A binder for this site on baseplate assembly protein W, from Gammaproteobacteria, has to handle two kinds of chemistry at once. A target helix and a neighboring strand expose a patch of methionine, isoleucine and aromatic side chains, bordered by several acidic residues and an arginine. The problem is to cover the nonpolar patch while leaving the surrounding charges with either a partner or access to water. All structures and binding outcomes described here come from computation, and none has been measured.

The target sequence is: MKTGTNRDTGAAIGGIPYLRQRLYDVINTPLGSLVGRRDFGSRFYELVDRNVDARFHMEAYIRLSDAINNPANGLEDFRLSEMVVEREGPAHFSITIIGSTAEGETVEMDGIIYG

The starting design, a helical minibinder of 76 residues, is: SRARDLIIFYLKYAAKRMLKGESAEDLLKELEEAKQEFKDDADSEEDKERIDRIFEVMRIGIIKLKIYGPEIFFLN

Co-folded model of the target and the binder:
Amino acid sequence: MKTGTNRDTGAAIGGIPYLRQRLYDVINTPLGSLVGRRDFGSRFYELVDRNVDARFHMEAYIRLSDAINNPANGLEDFRLSEMVVEREGPAHFSITIIGSTAEGETVEMDGIIYG
Amino acid sequence: SRARDLIIFYLKYAAKRMLKGESAEDLLKELEEAKQEFKDDADSEEDKERIDRIFEVMRIGIIKLKIYGPEIFFLN
């Protein structure tokens, strides 16, 4: 089980709350944008200004799946099963991520905000 | 495989929409439009053929959901 520091409080964080924090950071960090960590992040930013249609949902899934499978992102303790993306504004999405942990627990993480 | 995972993702998404009342016919039309957009952006004829194969599995999946009921996707 991975552990770290809560971004907002500085307190220790682990388990599903820490997985949620890590997914948030990966989704919101454009791949290539971090000096020294250019392989960290995702291509979710490419969805900005696209129409929300069937292709959009497939493209969002592809990008999230690619990010989870990218070893640099440190998400090997999670397996993606399902995802729901809802547009909240021009460059603002609300994301629900469903999957399983390395321990086999099914988890649903709603309200992950892009933007 | 990546293709298999995308197919499963899409069929789950389609099944949920059918449970909310959307018709298989509307979903098939939407799927065809998405397929053409992916093919239009494809770099090679080999990629277009792969897209055709993936989307054919999706199309057959929607038809099975119509025949057996979309709820079967979530029972097992």

On the binder's first helix, L6, F9, Y10 and Y13 cover the patch formed by target H57, M58, Y61, I62 and M83. Along its edge, binder R2 pairs with target D66, and binder K12 and K16 pair with target E82. The second helix lies along target A54, R55, M58 and E59, with binder D41 forming a salt bridge to that arginine. From the third helix, binder F55 reaches target M58.

Each variant carries one substitution in the binder and is compared with the incumbent, the best design up to that point.

For this binder, K to R at position 16 is predicted to help binding greatly. Both side chains form a salt bridge from the first helix to target E82, but arginine's broad guanidinium group may fit the carboxylate better. Neighboring contacts also grow: binder F9 now meets target E82, while binder Y13 rests against target A54 and hydrogen bonds to target H57. This variant becomes the incumbent.

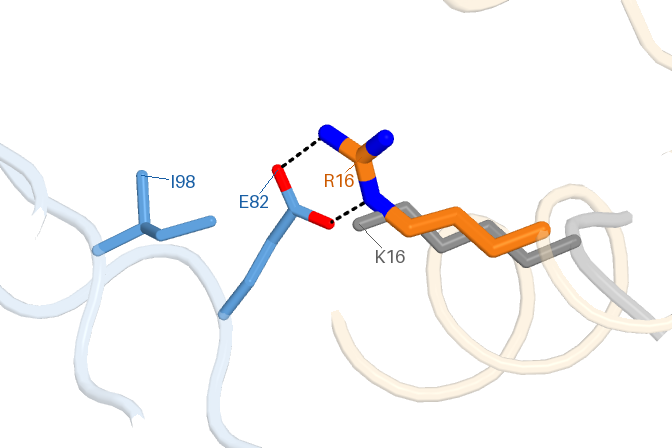
K to R at binder position 16, with the old side chain in gray, the new one in orange, and target E82 and I98 in blue. Dashes in these pictures mark polar contacts in a single prediction; the text follows the consensus of the predictions, so the two can differ.

Here Y to Q at position 13 sharply lowers predicted binding. Glutamine finds a hydrogen bond to the backbone of target M83, but gives up the tyrosine's contacts with target A54 and H57. Binder F9 and E30 lose packing too. The new polar contact is apparently poor compensation for the surface that the ring covers, and Y13 stays.

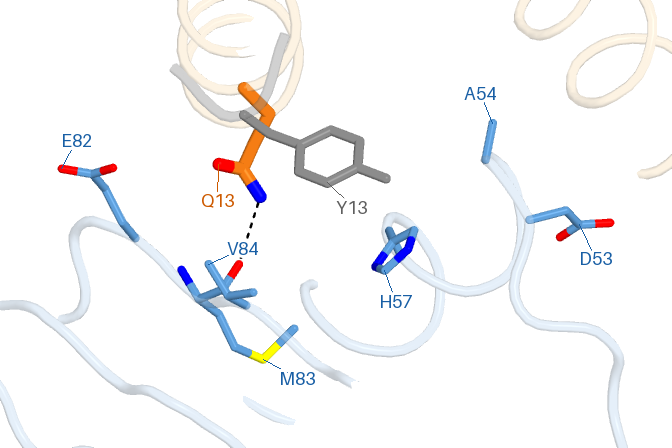
Y to Q at binder position 13, with target D53, A54, H57, E82, M83 and V84.

The expected effect on affinity of A to D at position 34 is strongly detrimental. This second-helix alanine sits against target R55. Aspartate touches both that arginine and target M58 without forming a salt bridge, and binder Y13 loses its hydrogen bond to target H57. A carboxylate in such close quarters probably sheds water without adequate repayment, even with a positive residue nearby.

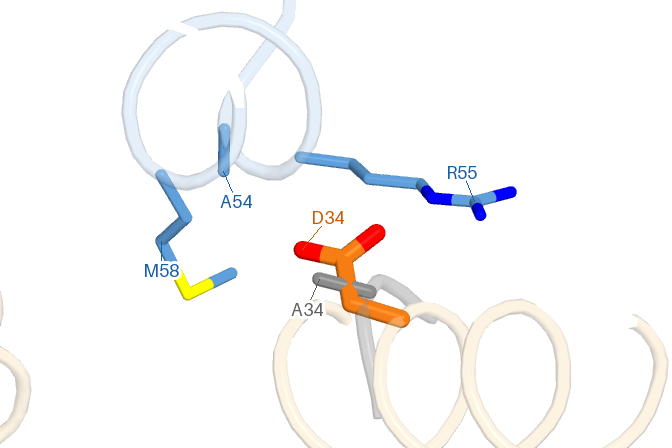
A to D at binder position 34, beside target A54, R55 and M58.

With E to D at position 30, the binder likely ranks below the incumbent in predicted binding. Glutamate lies against target A54 from the second helix, whereas aspartate, one methylene shorter, only grazes it. That alanine gains contact with binder Y10 and A34 but loses binder Y13. Since the charge is unchanged, reach is the likelier explanation.

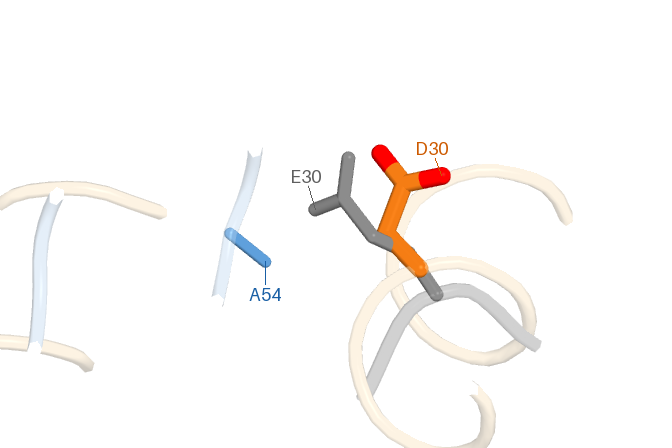
E to D at binder position 30, next to target A54.

For this binder, R to I at position 17 is predicted to hinder binding severely. The arginine, on the first helix, makes only glancing contact with target A54, yet the isoleucine variant cannot be placed reliably on the target. So small a contact does not explain so large a loss, and the cause remains open.

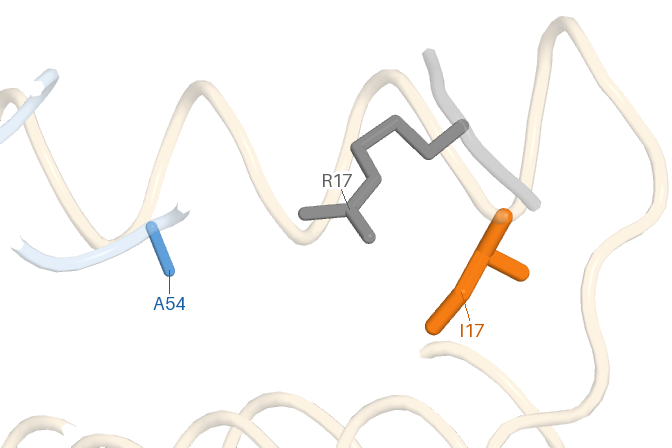
R to I at binder position 17, with the variant overlaid on the earlier design's pose near target A54.

Here E to K at position 33 raises predicted binding. The glutamate on the second helix has no lasting contact with the target, and the lysine just brushes target D53. Reversing the charge near that aspartate plausibly turns repulsion into attraction, which can act without a close salt bridge. K33 joins R16 in the incumbent.

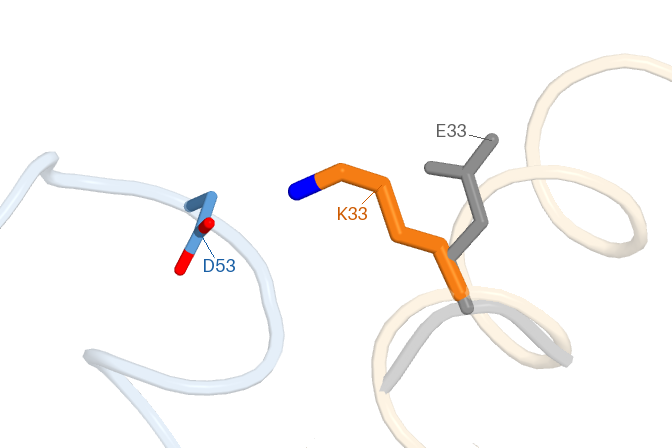
E to K at binder position 33, near target D53.

No effect on affinity is expected from R to K at position 53. Neither side chain engages the target steadily from this third-helix position, and the positive charge is conserved. The incumbent keeps its arginine.

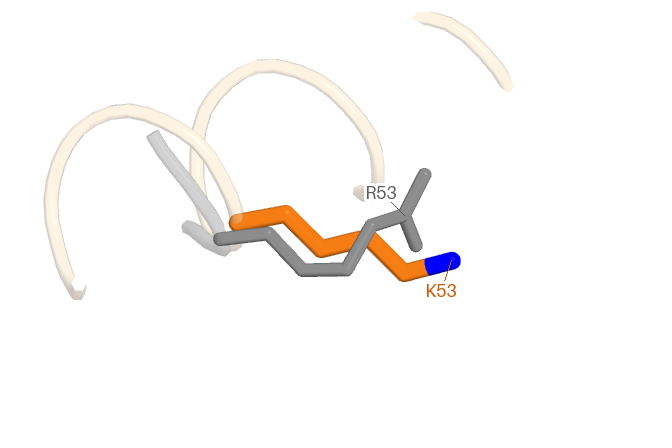
R to K at binder position 53, with no target residue close enough to draw.

With K to L at position 12, the design is predicted to bind less well than the incumbent. This first-helix lysine lies against target E82 and hydrogen bonds to target S81. Leucine preserves the packing but has no polar group for the bond, and binder Y13 also slips off target A54. The edge of the patch seems to suit a side chain with a polar tip.

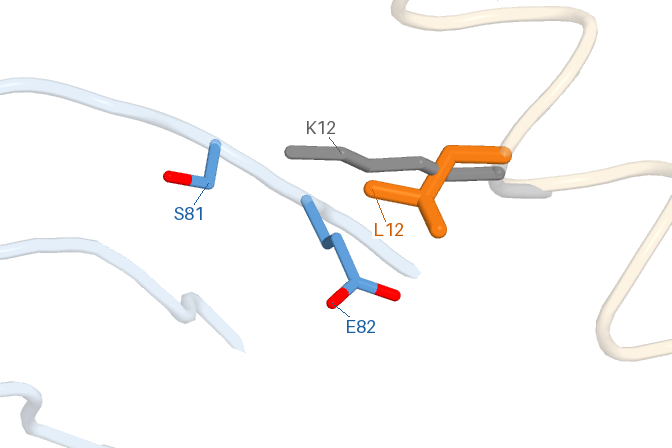
K to L at binder position 12, beside target S81 and E82.

For this binder, F to H at position 9 greatly hinders modelled binding. Phenylalanine sits in the middle of the interface, spanning H57 and Y61 on the target helix and E82 and M83 on the strand. The smaller, more polar histidine retains only Y61 and M83. A salt bridge appears between binder K33 and target D53, but it evidently cannot make up for the lost coverage.

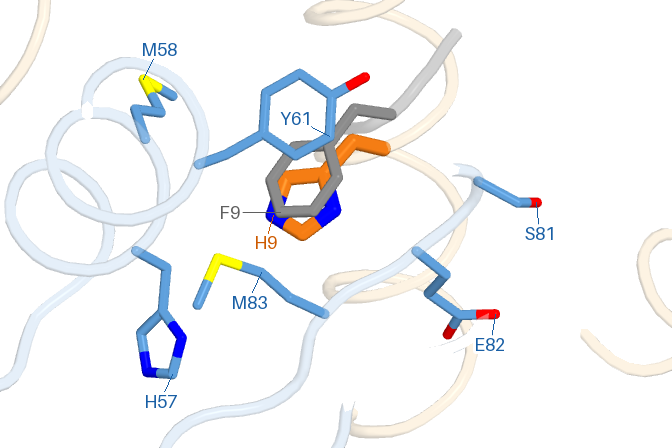
F to H at binder position 9, among target H57, M58, Y61, S81, E82 and M83.

Here Y to E at position 13 lowers computed binding steeply. The tyrosine's packing on target A54 and H57 disappears, along with its hydrogen bond, and the new carboxylate sits near the equally negative target E82. Binder K12 gains a salt bridge to that glutamate but lets go of target S81. Charge repulsion probably compounds the loss of the ring.

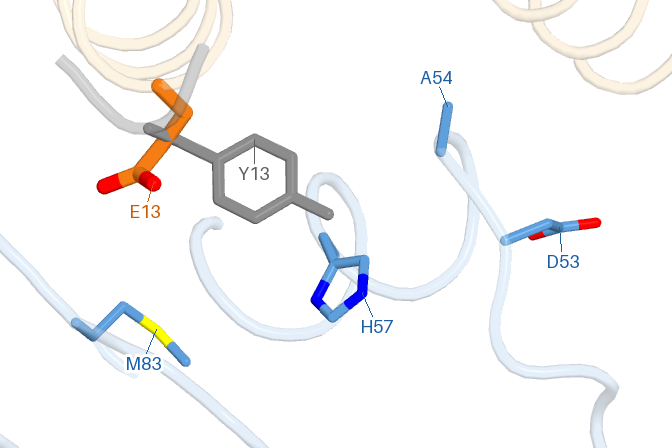
Y to E at binder position 13, with target D53, A54, H57 and M83.

The predicted effect on affinity of Y to H at position 13 is strongly detrimental. Histidine still rests against target H57, but neither hydrogen bonds to it nor reaches target A54. Binder Y10 and A34 pick up contact with that alanine, while binder F9 loses target E82. An aromatic ring alone therefore seems insufficient, and the size of tyrosine, perhaps with its hydroxyl, appears to matter.

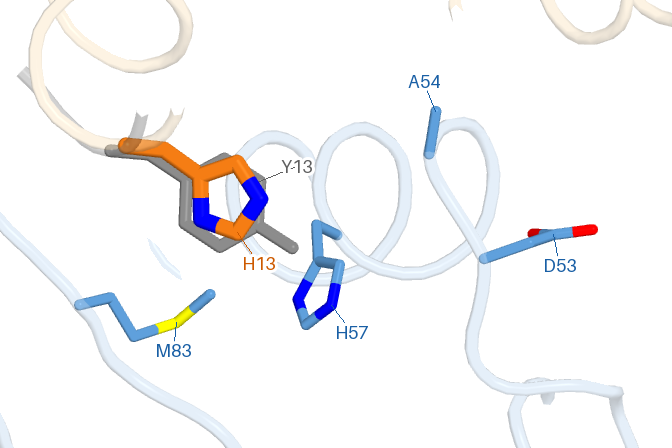
Y to H at binder position 13, with target D53, A54, H57 and M83.

With F to I at position 73, the binder likely ranks above the incumbent in predicted affinity. The position lies on the fourth helix, where neither residue keeps up any contact with the target, so the interface does not explain the gain. An effect on the binder's own packing is one possibility. I73 is carried forward with R16 and K33.

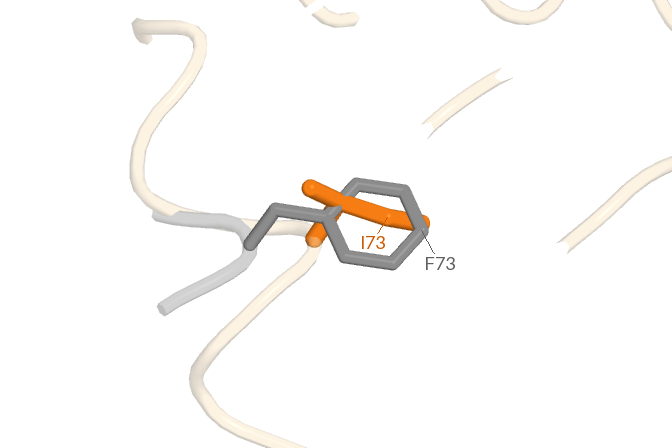
F to I at binder position 73, with no target residue near enough to show.

For this binder, K to R at position 35 is predicted to be binding-neutral. Although it is on the second helix, next to binder A34, neither side chain settles against the target. Exchanging lysine for arginine presumably offers little without a partner across the interface, and the incumbent is unchanged.

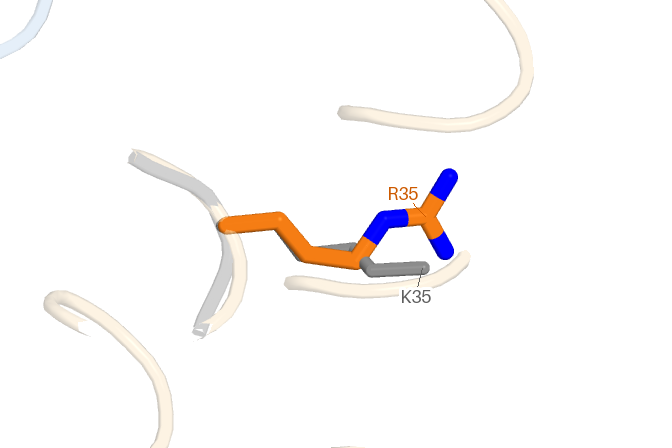
K to R at binder position 35, with no target residue within drawing range.

Here F to R at position 74 lowers predicted binding. The fourth-helix phenylalanine lightly touches target E82, and arginine makes no stable target contact despite its complementary charge. Elsewhere, binder K33 gains a salt bridge to target D53, and binder N76 a backbone hydrogen bond to target E82. These changes do not account for the decline, which may instead reflect a role for the ring within the binder.

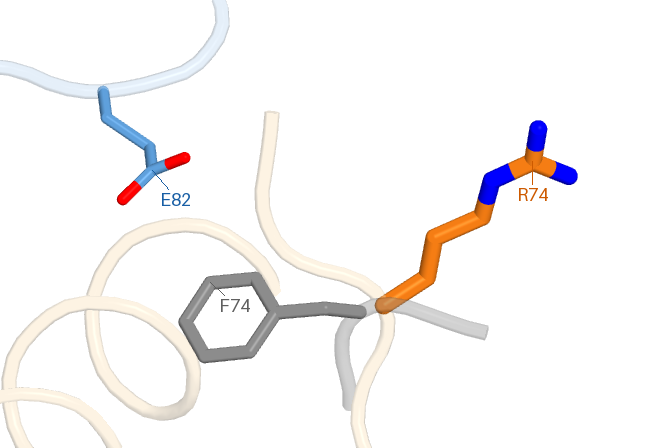
F to R at binder position 74, near target E82.

The expected effect on affinity of F to P at position 9 is severely detrimental. Proline keeps contact with target Y61 but misses target H57, E82 and M83. It also lacks the backbone amide hydrogen that a helix uses, so it may distort the first helix. Binder Y13 and E30 find new contacts without rescuing the variant. As with histidine, losing the broad nonpolar ring is a likely cause.

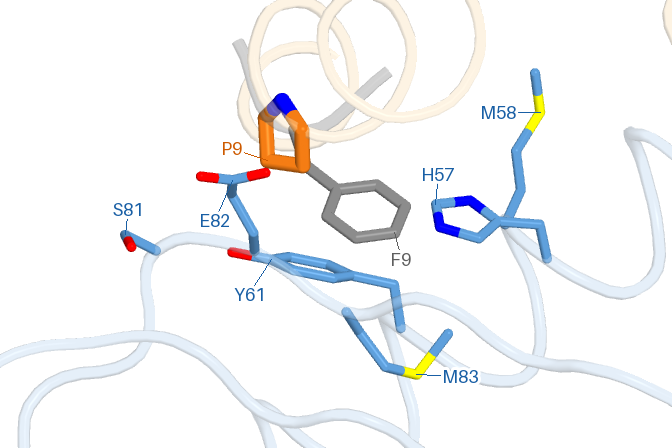
F to P at binder position 9, among target H57, M58, Y61, S81, E82 and M83.

With M to L at position 58, the design falls below the incumbent in modelled binding. The binder's M58, on the third helix, nestles against a target methionine that is also numbered 58. Leucine scarcely reaches it, and binder Y13 and E30 both lose target A54, although binder Y10 gains it. Leucine is hydrophobic too, so methionine's length and flexibility are probably what count.

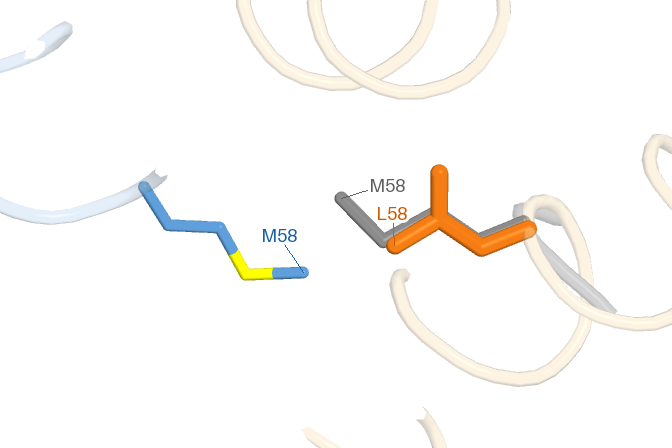
M to L at binder position 58, facing target M58.

For this binder, Y to R at position 13 is predicted to hinder binding greatly. In the current incumbent, tyrosine lies against target A54 and H57 without the earlier hydrogen bond. Arginine both touches and hydrogen bonds to that histidine, but leaves the alanine, and binder F9 loses target E82. This suggests that the fit of the tyrosine ring matters more than the hydrogen bond.

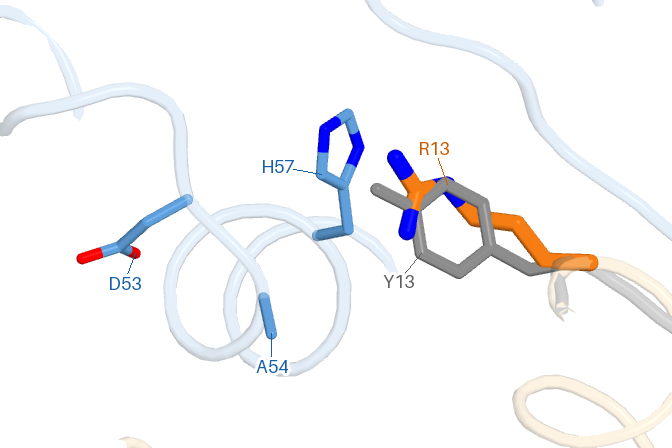
Y to R at binder position 13, with target D53, A54 and H57.

The best design of the series combines K to R at position 16, E to K at position 33 and F to I at position 73. It is predicted to bind far better than the starting design, and its interface is modelled with confidence.

Its sequence is: SRARDLIIFYLKYAARRMLKGESAEDLLKELEKAKQEFKDDADSEEDKERIDRIFEVMRIGIIKLKIYGPEIIFLN

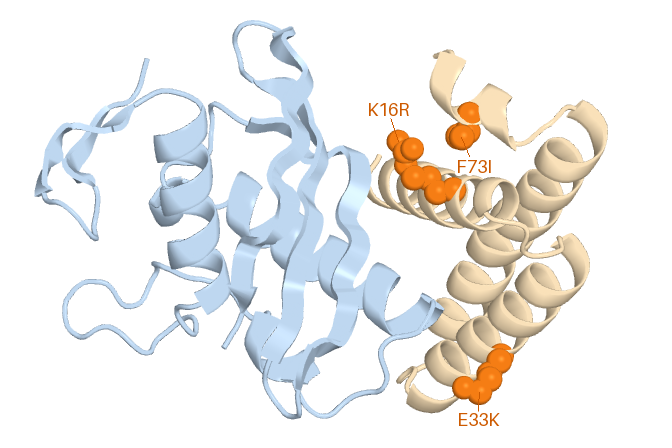
The whole final complex, with the target in pale blue, the binder in pale orange, and the side chains that differ from the start as orange spheres.

Against this target, the predictions favor a binder built around phenylalanine at position 9, bridging the target's helix and strand, and tyrosine at position 13, covering target A54 and H57. Every replacement tried for either is predicted to be very costly. Binder L6, Y10, F38, F55 and M58 complete the nonpolar cover around target M58. Of these only position 58 is varied, and there methionine is preferred to leucine.

At the acidic rim, the predictions favor long, positive side chains on the binder: arginine at 16 for target E82, lysine at 33 near target D53, and lysine at 12 to hydrogen bond with target S81. The salt bridges from binder R2 to target D66 and from binder D41 to target R55 persist but are untested. Binder R17, I73 and F74 are also preferred to the alternatives tried, for reasons the contacts do not reveal. The changes to avoid, by these predictions, are giving up the rings at 9 and 13, crowding aspartate into the alanine's place at 34, and shortening the reach of the side chains at 30 and 58.